# Antibody variants against a MarR family protein

The target is a MarR family protein from Streptosporangiales.

Target sequence: MSELDHGIADLNGDQAAVFQAVSYLESGPAGPGDLEQIARRAGLDRERASRALDELMGPLGLVTAVEDPNSARGHAVYRVQSLG

Starting antibody Fv, with heavy chain (HC) and light chain (LC) each numbered sequentially: VH: EVQLLESGGGLVQPGGSLRLSCAASGFTFEESGMSWVRQAPGKGLEWVSSILIGDSVTYYADSVKGRFTISRDNSKNTLYLQMNSLRAEDTAVYYCARLMFFVSSNDIGVYVWGQGTTVTVSS VL: QAVLTQPASLSASPGASASLTCTLRSGFSVGKYSIYWYQQKPGSPPQYLLRYISDSNKQQGSGVPSRFSGSKDASANAGILLISGLQSEDEADYYCMINQKNKYVFGGGTKLTVL

Backbone model:
């Protein structure tokens, strides 16, 4: 129980905007969005979006990345992580 | 072509400090997590530290926590490792490594390795 | 807290197969982890070979011959790197790795000698 204090309701402004952008894009017909699409949807520059993504992926565990291993440039898309 | 070029290694006395750099090219640096992995002479690989795609989420091996700091400057495509309070056991080749998020998305692995820079801590 | 154990050395003949094991400490299930494999030749950095979690979820490194493959032995709690049709250039050190909660754990490495 000690690590349950950070839920969706406890997100800061950038984290909330990015989480909502990830969720929105994933639900769309084109599927999960990349960093550029997420930043644009969240109304943030890439630096702020990437910091929020890091926190959502790492400590918060609310977002996960999917990267195409066939992409030479390391392009990733992001989706909402289930609680599993 | 993905390239990782480490620099900043050298000879340093115990208790000293050293800053390693890794210049990255051939990929979108700000979209990749990065890591440092070291190898002591005649020994195996030991993970040191990782940083995700931004500048704020970092992870450290217990053996270096509190002494080493990983950082990145996405505008310069450069990864750093600040090493303080160096000990003889920190003697190693230090590799810069690019992380990869795999398509099935539940893990991040070490994918591309640099050539390494040598740190020798000698009393 | 996870620990990966590899035998220090292994020898096999050209044309034969080598099965390199990577045993995960009890208390951790090999089934839960992607097992990453790396090859390192003398004087060179390691190179990524492949990742294996299951037959439906695996990835071969770019340019890595198909004679390198991954599997798991659940009863031994181990990841396996199989190298078939051994060639002299396969003589190298081989490391396994897992990602445990954003911390990477390497095995101690196996020196493969092709005699």
């Amino acid at each position: 129980m000690s690590e349950l204090d950070h839920g969706i309701a406890d997100l800061n402004g950038d984290q909330a905007a990015v989480f909502q952008a990830v969720s929105y894009l994933e639900s769309g017909p084109a599927g999960p969005g990349d960093l550029e699409q997420i930043a644009r949807r969240a109304g943030l520059d890439r630096e702020r979006a990437s910091r929020a993504l890091d926190e959502l992926m790492g400590p918060l565990g609310l977002v996960t990345a999917v990267e195409d291993p066939n992409s030479a440039r390391g392009h990733a898309v992001y989706r909402v992580q289930s609680l599993g | 072509e993905v390239q990782l070029l480490e620099s900043g290694g050298g000879l340093v006395q115990p208790g000293g400090s050293l800053r390693l750099s890794c210049a990255a090219s051939g990929f979108t640096f700000e979209e990749s997590g990065m890591s440092w992995v070291r190898q002591a002479p005649g020994k195996g690989l030991e993970w040191v530290s990782s940083i995700l795609i931004g500048d704020s989420v970092t992870y450290y091996a217990d053996s270096v926590k509190g002494r080493f700091t990983i950082s990145r400057d996405n505008s310069k495509n450069t990864l750093y490792l600040q090493m303080n309070s160096l000990r003889a056991e920190d003697t190693a080749v230090y590799y810069c490594a690019r992380l990869m998020f795999f398509v099935s998305s539940n893990d991040i692995g070490v994918y591309v390795w640099g050539q390494g820079t040598t740190v020798t801590v000698s009393s | 807290q996870a620990v990966l154990t590899q035998p220090a050395s292994l020898s096999a003949s050209p044309g034969a197969s080598a099965s390199l094991t990577c045993t995960l400490r009890s208390g951790f299930s090999v089934g839960k982890y992607s097992i990453y494999w790396y090859q390192q030749k003398p004087g060179s950095p390691p190179q990524y070979l492949l990742r294996y979690i299951s037959d439906s979820n695996k990835q071969q490194g770019s340019g890595v011959p198909s004679r390198f493959s991954g599997s798991k032995d659940a009863s031994a709690n181990a990841g396996i790197l199989l190298i078939s049709g051994l060639q002299s250039e396969d003589e190298a050190d081989y490391y396994c790795m897992i990602n445990q909660k954003n911390k990477y754990v390497f095995g101690g490495g196996t020196k493969l000698t092709v005699l």

All structures and binding changes here are computed predictions, not measurements.

## 1. HC G54K+R98Y+S105T+Y111L

The HC G54K+R98Y+S105T+Y111L variant is one to drop, predicted to bind far worse than the starting design. Originally, the backbone of HC G54 hydrogen-bonds to target D54, and HC R98 forms a salt bridge with target E67. Tyrosine cannot supply that charge, and lysine may crowd the target helix. The variant has no reliable pose, so both explanations are inferences.

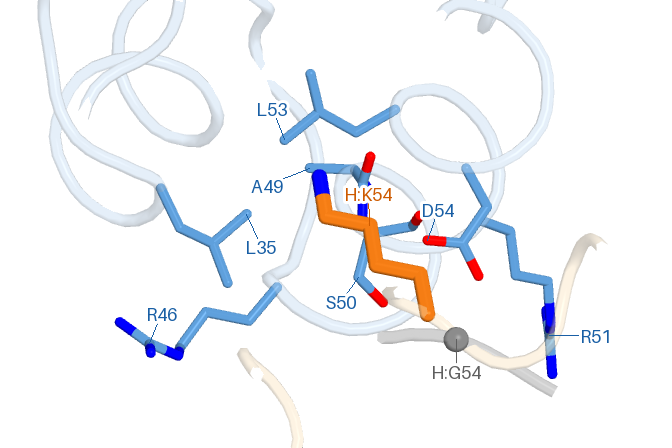
HC G54K is laid onto the earlier pose near target S50, R51 and D54, with the old side chain gray, the new one orange and target residues blue. Here and below, any dashes link polar atoms that lie close in one sampled model; a bond that most other predictions lack is treated as absent in the text.

## 2. HC F102V+S105H

For the HC F102V+S105H variant, predicted binding is far weaker. In the running best, HC F102 only grazes target A65, and HC S105 has no stable contact. These sparse contacts do not explain the loss, and the variant's placement is uncertain.

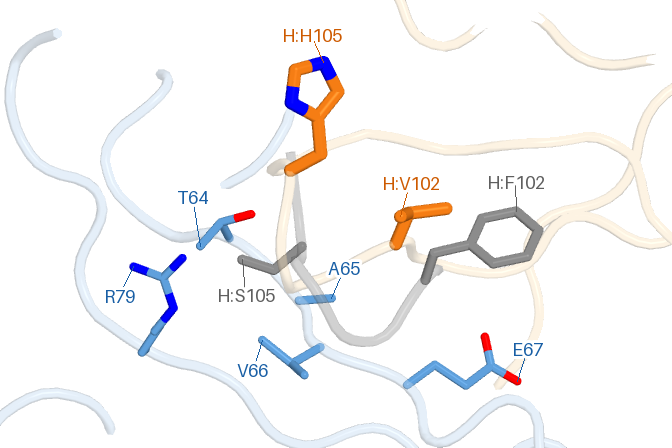
HC F102V+S105H is overlaid on the earlier pose beside target T64, A65 and V66.

## 3. HC F27L+T28Y+L52D+S105T

After HC F27L+T28Y+L52D+S105T, the binder is expected to hold the target more loosely than the running best does. Beforehand, HC F27 rests against target R73, and HC L52 against target D54. No dependable pose emerges, but an aspartate facing target D54 could bring charge repulsion.

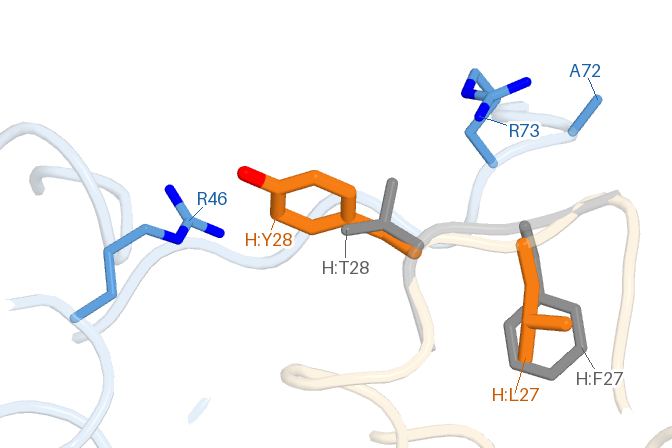
HC F27L+T28Y is superimposed on the earlier pose near target A72 and R73.

## 4. HC F27A+D55Y

Relative to the running best, HC F27A+D55Y is predicted to bind far worse. Alanine removes the ring lying against target R73, while tyrosine removes the charge pairing with target R51. Either could matter, and the new contacts cannot be assigned reliably.

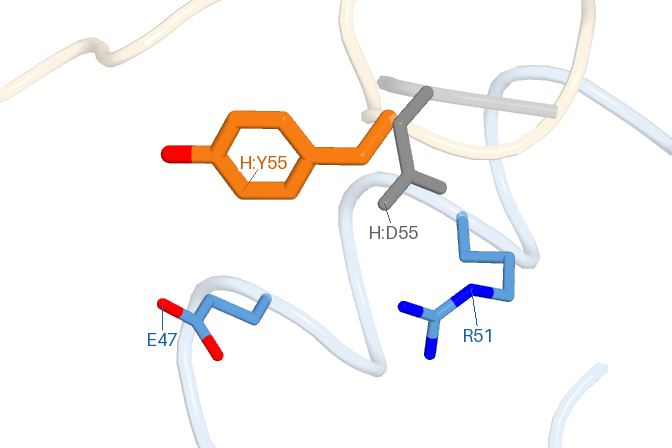
HC D55Y is shown with target E47 and R51.

## 5. HC G54N+V57F+R98Y+M100G

The HC G54N+V57F+R98Y+M100G variant is dropped, with much weaker computed binding and no trustworthy pose. HC V57 normally fits against target D54, E55 and P59, where phenylalanine may be too bulky. The variant also gives up the charge facing target E67 and the methionine covering target E67 and P69.

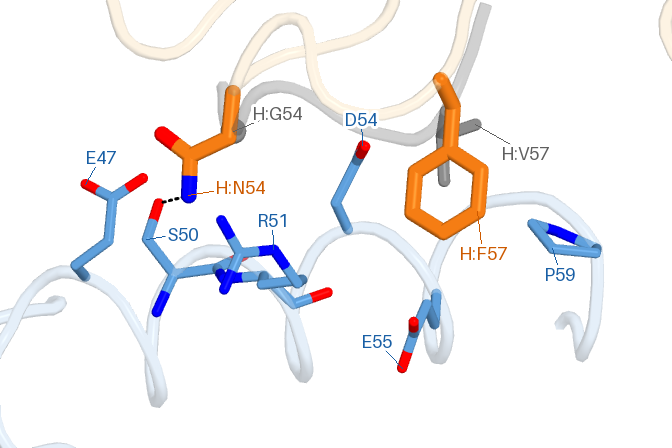
HC G54N+V57F appears with target R51, D54, E55 and P59.

## 6. HC I53F+R98E+F101V

For the HC I53F+R98E+F101V variant, modelled binding is far worse and the pose is unresolved. HC I53 and F101 both touch target M57 in the running best, so resizing them may spoil a shared hydrophobic patch. HC R98E could also turn attraction to target E67 into repulsion.

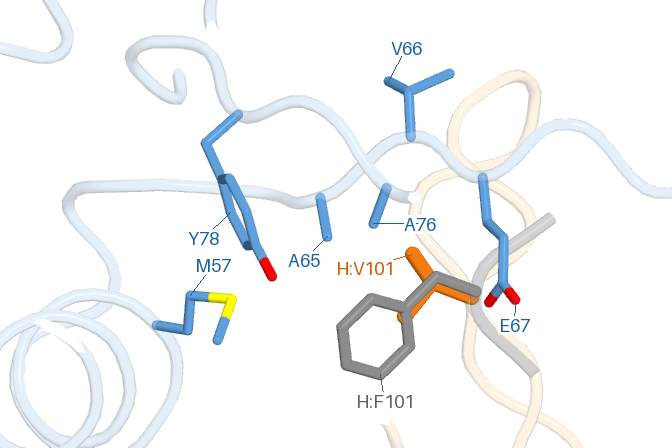
HC F101V is laid onto the earlier pose near target M57, A65 and E67.

## 7. HC F27L+L52Q+D55R+Y59G

After HC F27L+L52Q+D55R+Y59G, the predicted hold on the target is much looser. HC D55 sits between repelling target E47 and attracting target R51, and arginine would reverse both relationships. Packing against target R73 and D54 may suffer too, though no reliable pose shows this.

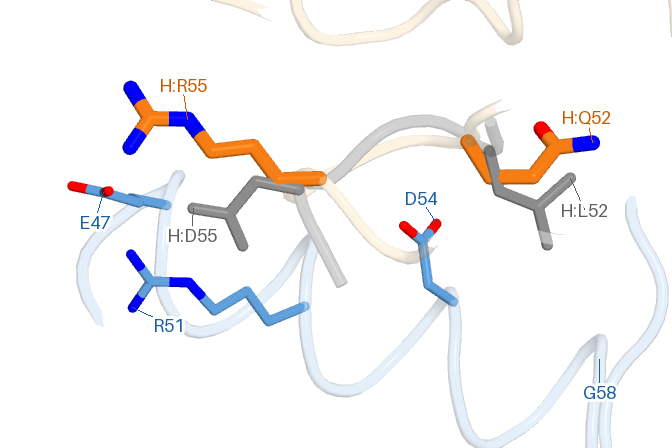
HC L52Q+D55R is overlaid on the earlier pose beside target E47, R51 and D54.

## 8. HC F27L+D55I

Relative to the running best, still the starting design, HC F27L+D55I is expected to bind far worse. Leucine offers target R73 no aromatic face, and isoleucine cannot form a salt bridge with target R51. The pose is uncertain and, as in variant 4, the two effects cannot be separated.

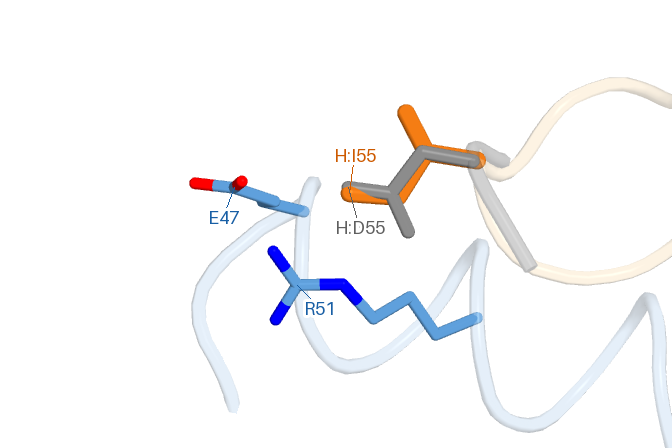
HC D55I is superimposed on the earlier pose near target E47 and R51.

## 9. HC E30D+G54T

The HC E30D+G54T variant is a keeper, predicted to bind far better, and becomes the running best. HC D30 retains the salt bridge to target R46 with a shorter side chain. HC T54 keeps glycine's backbone hydrogen bond to target D54, adds one through its hydroxyl, and nestles against target S50, R51 and D54.

Nearby, HC I53 gains packing against target D54, and HC D55 no longer sits close to the like-charged target E47. A closer fit to the helix plausibly explains the gain, although neither substitution is tested alone.

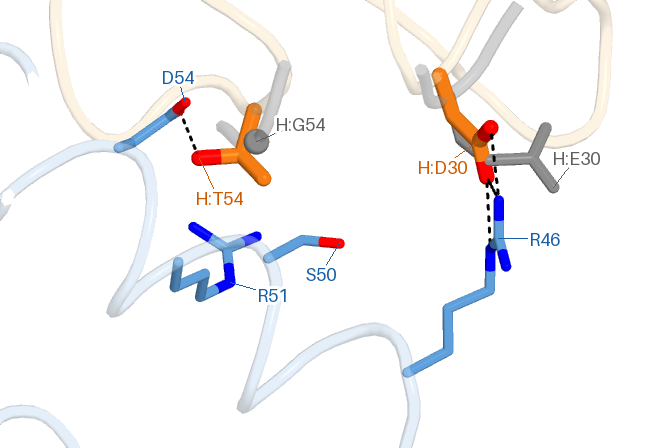
HC E30D+G54T is shown with target R46, S50, R51 and D54.

## 10. HC F27Y+I53L+D55L

For the HC F27Y+I53L+D55L variant, computed binding is far worse than for the new running best. HC position 27 has no persistent contact in either design. HC L53 keeps the backbone bond to target D54 but trades target S50 for M57, while HC L55 loses the salt bridge to target R51. A new hydrogen bond from HC R98 to the backbone of target G74 apparently cannot compensate.

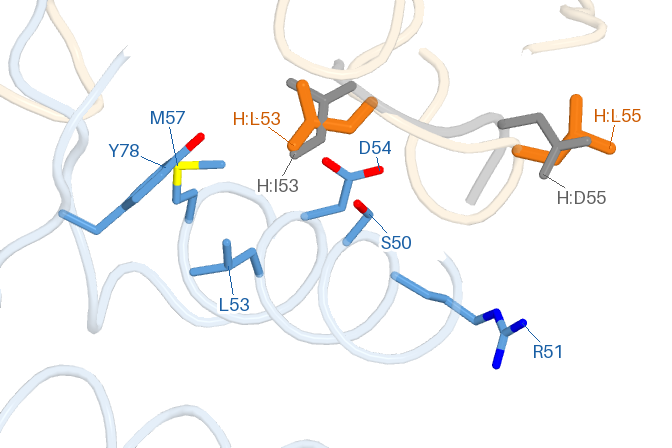
HC I53L+D55L appears with target S50, R51, D54 and M57.

## 11. HC D30S+D55G + LC Q100D

After HC D30S+D55G + LC Q100D, the binder is predicted to hold on far more loosely. The substituted HC residues lose their salt bridges to target R46 and R51, leaving only glancing contacts. LC position 100 has no steady partner before or after, so the missing HC charges are the likelier cause.

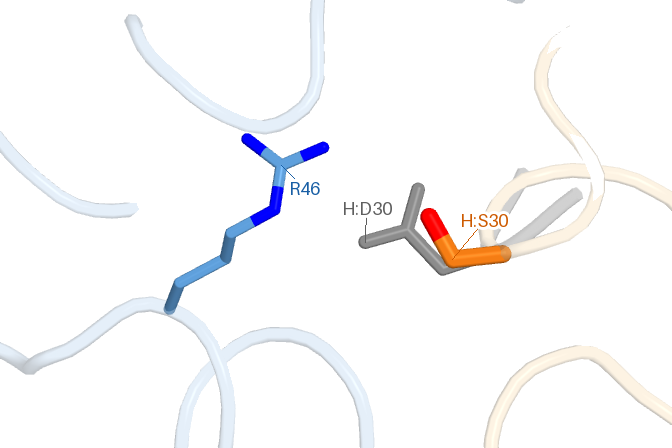
HC D30S is shown beside target R46.

## 12. HC T54N+R98L+N106T

Relative to the running best, HC T54N+R98L+N106T has much weaker predicted binding and no dependable pose. Asparagine may not reproduce threonine's compact fit at target D54, and leucine cannot pair with target E67. HC N106 hydrogen-bonds to target T64 and Q81, which the shorter threonine may not reach.

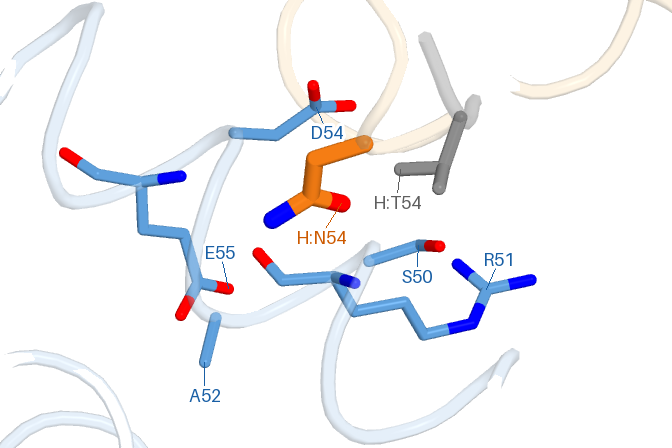
HC T54N is laid onto the earlier pose near target S50, R51 and D54.

## 13. HC M100F+F101P+V103G

The HC M100F+F101P+V103G variant is kept as the running best, with better predicted binding in a shifted pose. These positions give up their packing along target A65 to P69. Instead, the backbone of HC G103 hydrogen-bonds to target T64 and to the backbone of target A65. Glycine's flexibility may let the loop meet this strand directly.

Elsewhere, HC E31, S56 and F102 gain packing against target A76, R51 and A65, respectively. HC I53 leaves target S50, and the salt bridges from HC E31 and R98 are lost.

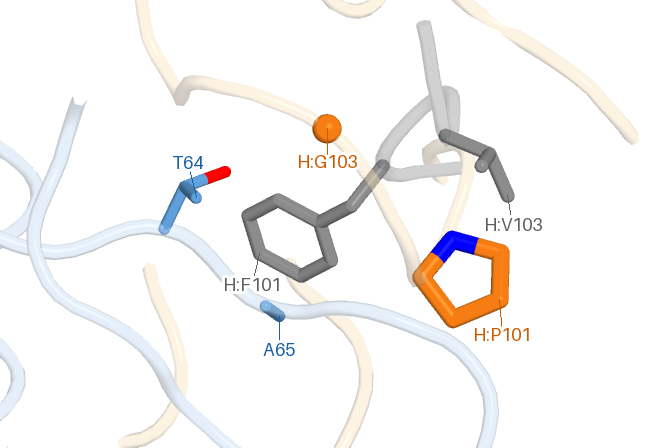
HC F101P+V103G is shown near target T64 and A65, with the old binder laid onto the new pose.

## 14. HC T28D+I53M+P101F+S105L

For the HC T28D+I53M+P101F+S105L variant, modelled binding improves, and all four substitutions carry forward. HC D28 forms a salt bridge and a backbone hydrogen bond with target R73, where threonine had no stable contact. Flexible HC M53 stays on target D54 and exchanges target M57 for L53 and Y78. HC L105 reaches target Q81.

Restored HC F101 lies against target A65 and E67 and bonds to the latter's backbone, perhaps helped by regaining the amide hydrogen that proline lacks. The HC E31 and R98 salt bridges return, while HC E31 leaves target A76 and HC F102 leaves target A65. No single substitution can take the credit.

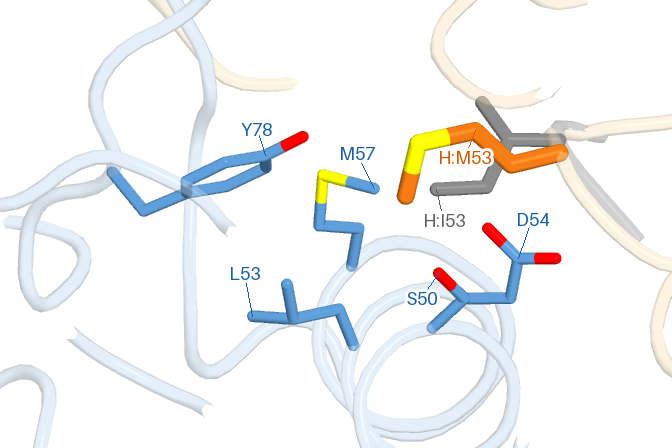
HC I53M appears with target L53, D54, M57 and Y78.

## 15. HC D28Q+F101H

After HC D28Q+F101H, the binder is expected to hold on about as tightly as the running best, which stays unchanged. HC Q28 loses the salt bridge to target R73 but keeps the backbone bond. HC H101 preserves phenylalanine's contacts and adds a hydrogen bond to target E67. HC M53 gains contact with target S50, while HC G103 loses its bond to target T64. These changes may cancel, or each may matter little.

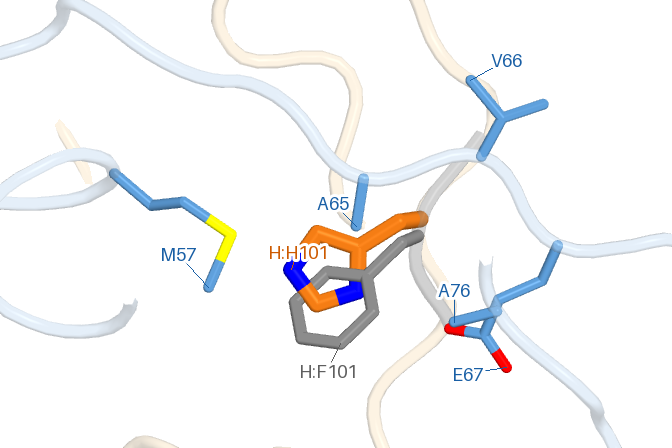
HC F101H is shown with target A65, V66 and E67.

## What the predictions favor

The overall best is variant 14, predicted to bind far better than the start. It carries HC T28D+E30D+I53M+G54T+M100F+V103G+S105L.

Final sequence: VH: EVQLLESGGGLVQPGGSLRLSCAASGFDFDESGMSWVRQAPGKGLEWVSSILMTDSVTYYADSVKGRFTISRDNSKNTLYLQMNSLRAEDTAVYYCARLFFFGSLNDIGVYVWGQGTTVTVSS VL: QAVLTQPASLSASPGASASLTCTLRSGFSVGKYSIYWYQQKPGSPPQYLLRYISDSNKQQGSGVPSRFSGSKDASANAGILLISGLQSEDEADYYCMINQKNKYVFGGGTKLTVL

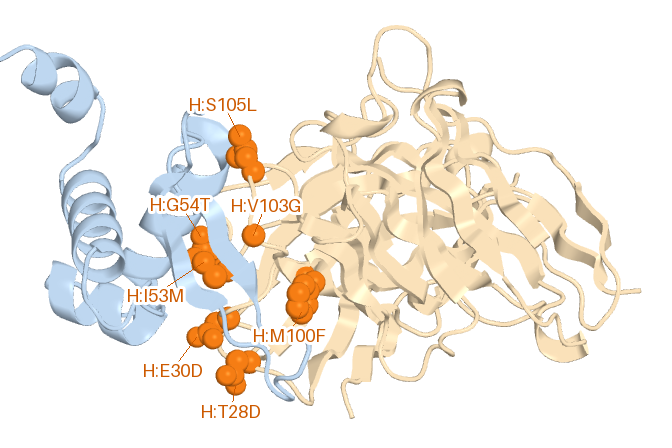
The final complex shows the target in pale blue and the binder in pale orange, with side chains that differ from the start as orange spheres.

The predictions favor a heavy-chain interface, with LC Q59 adding a contact at target P69. In the first HC loop, acids at 30 and 31 pair with target R46, while HC F27 and D28 meet target R73. Against the helix around target D54, the preferred arrangement is a small, hydrogen-bonding threonine at HC 54, flanked by hydrophobic residues at HC 52, 53 and 57.

Along target T64 to P69, the predictions favor a positive charge at HC 98, rings at HC 100 and 101, and backbone hydrogen bonds from HC 101 and a glycine at HC 103. Leucine at HC 105 adds packing against target Q81.

They argue against lysine or asparagine at HC 54, polar replacements for HC L52, and removing the charge at HC 30, 55 or 98. Every replacement of HC D55 accompanies a large predicted loss, even though its salt bridge is not among the final contacts. Because all substitutions come in groups, each of these preferences remains an inference.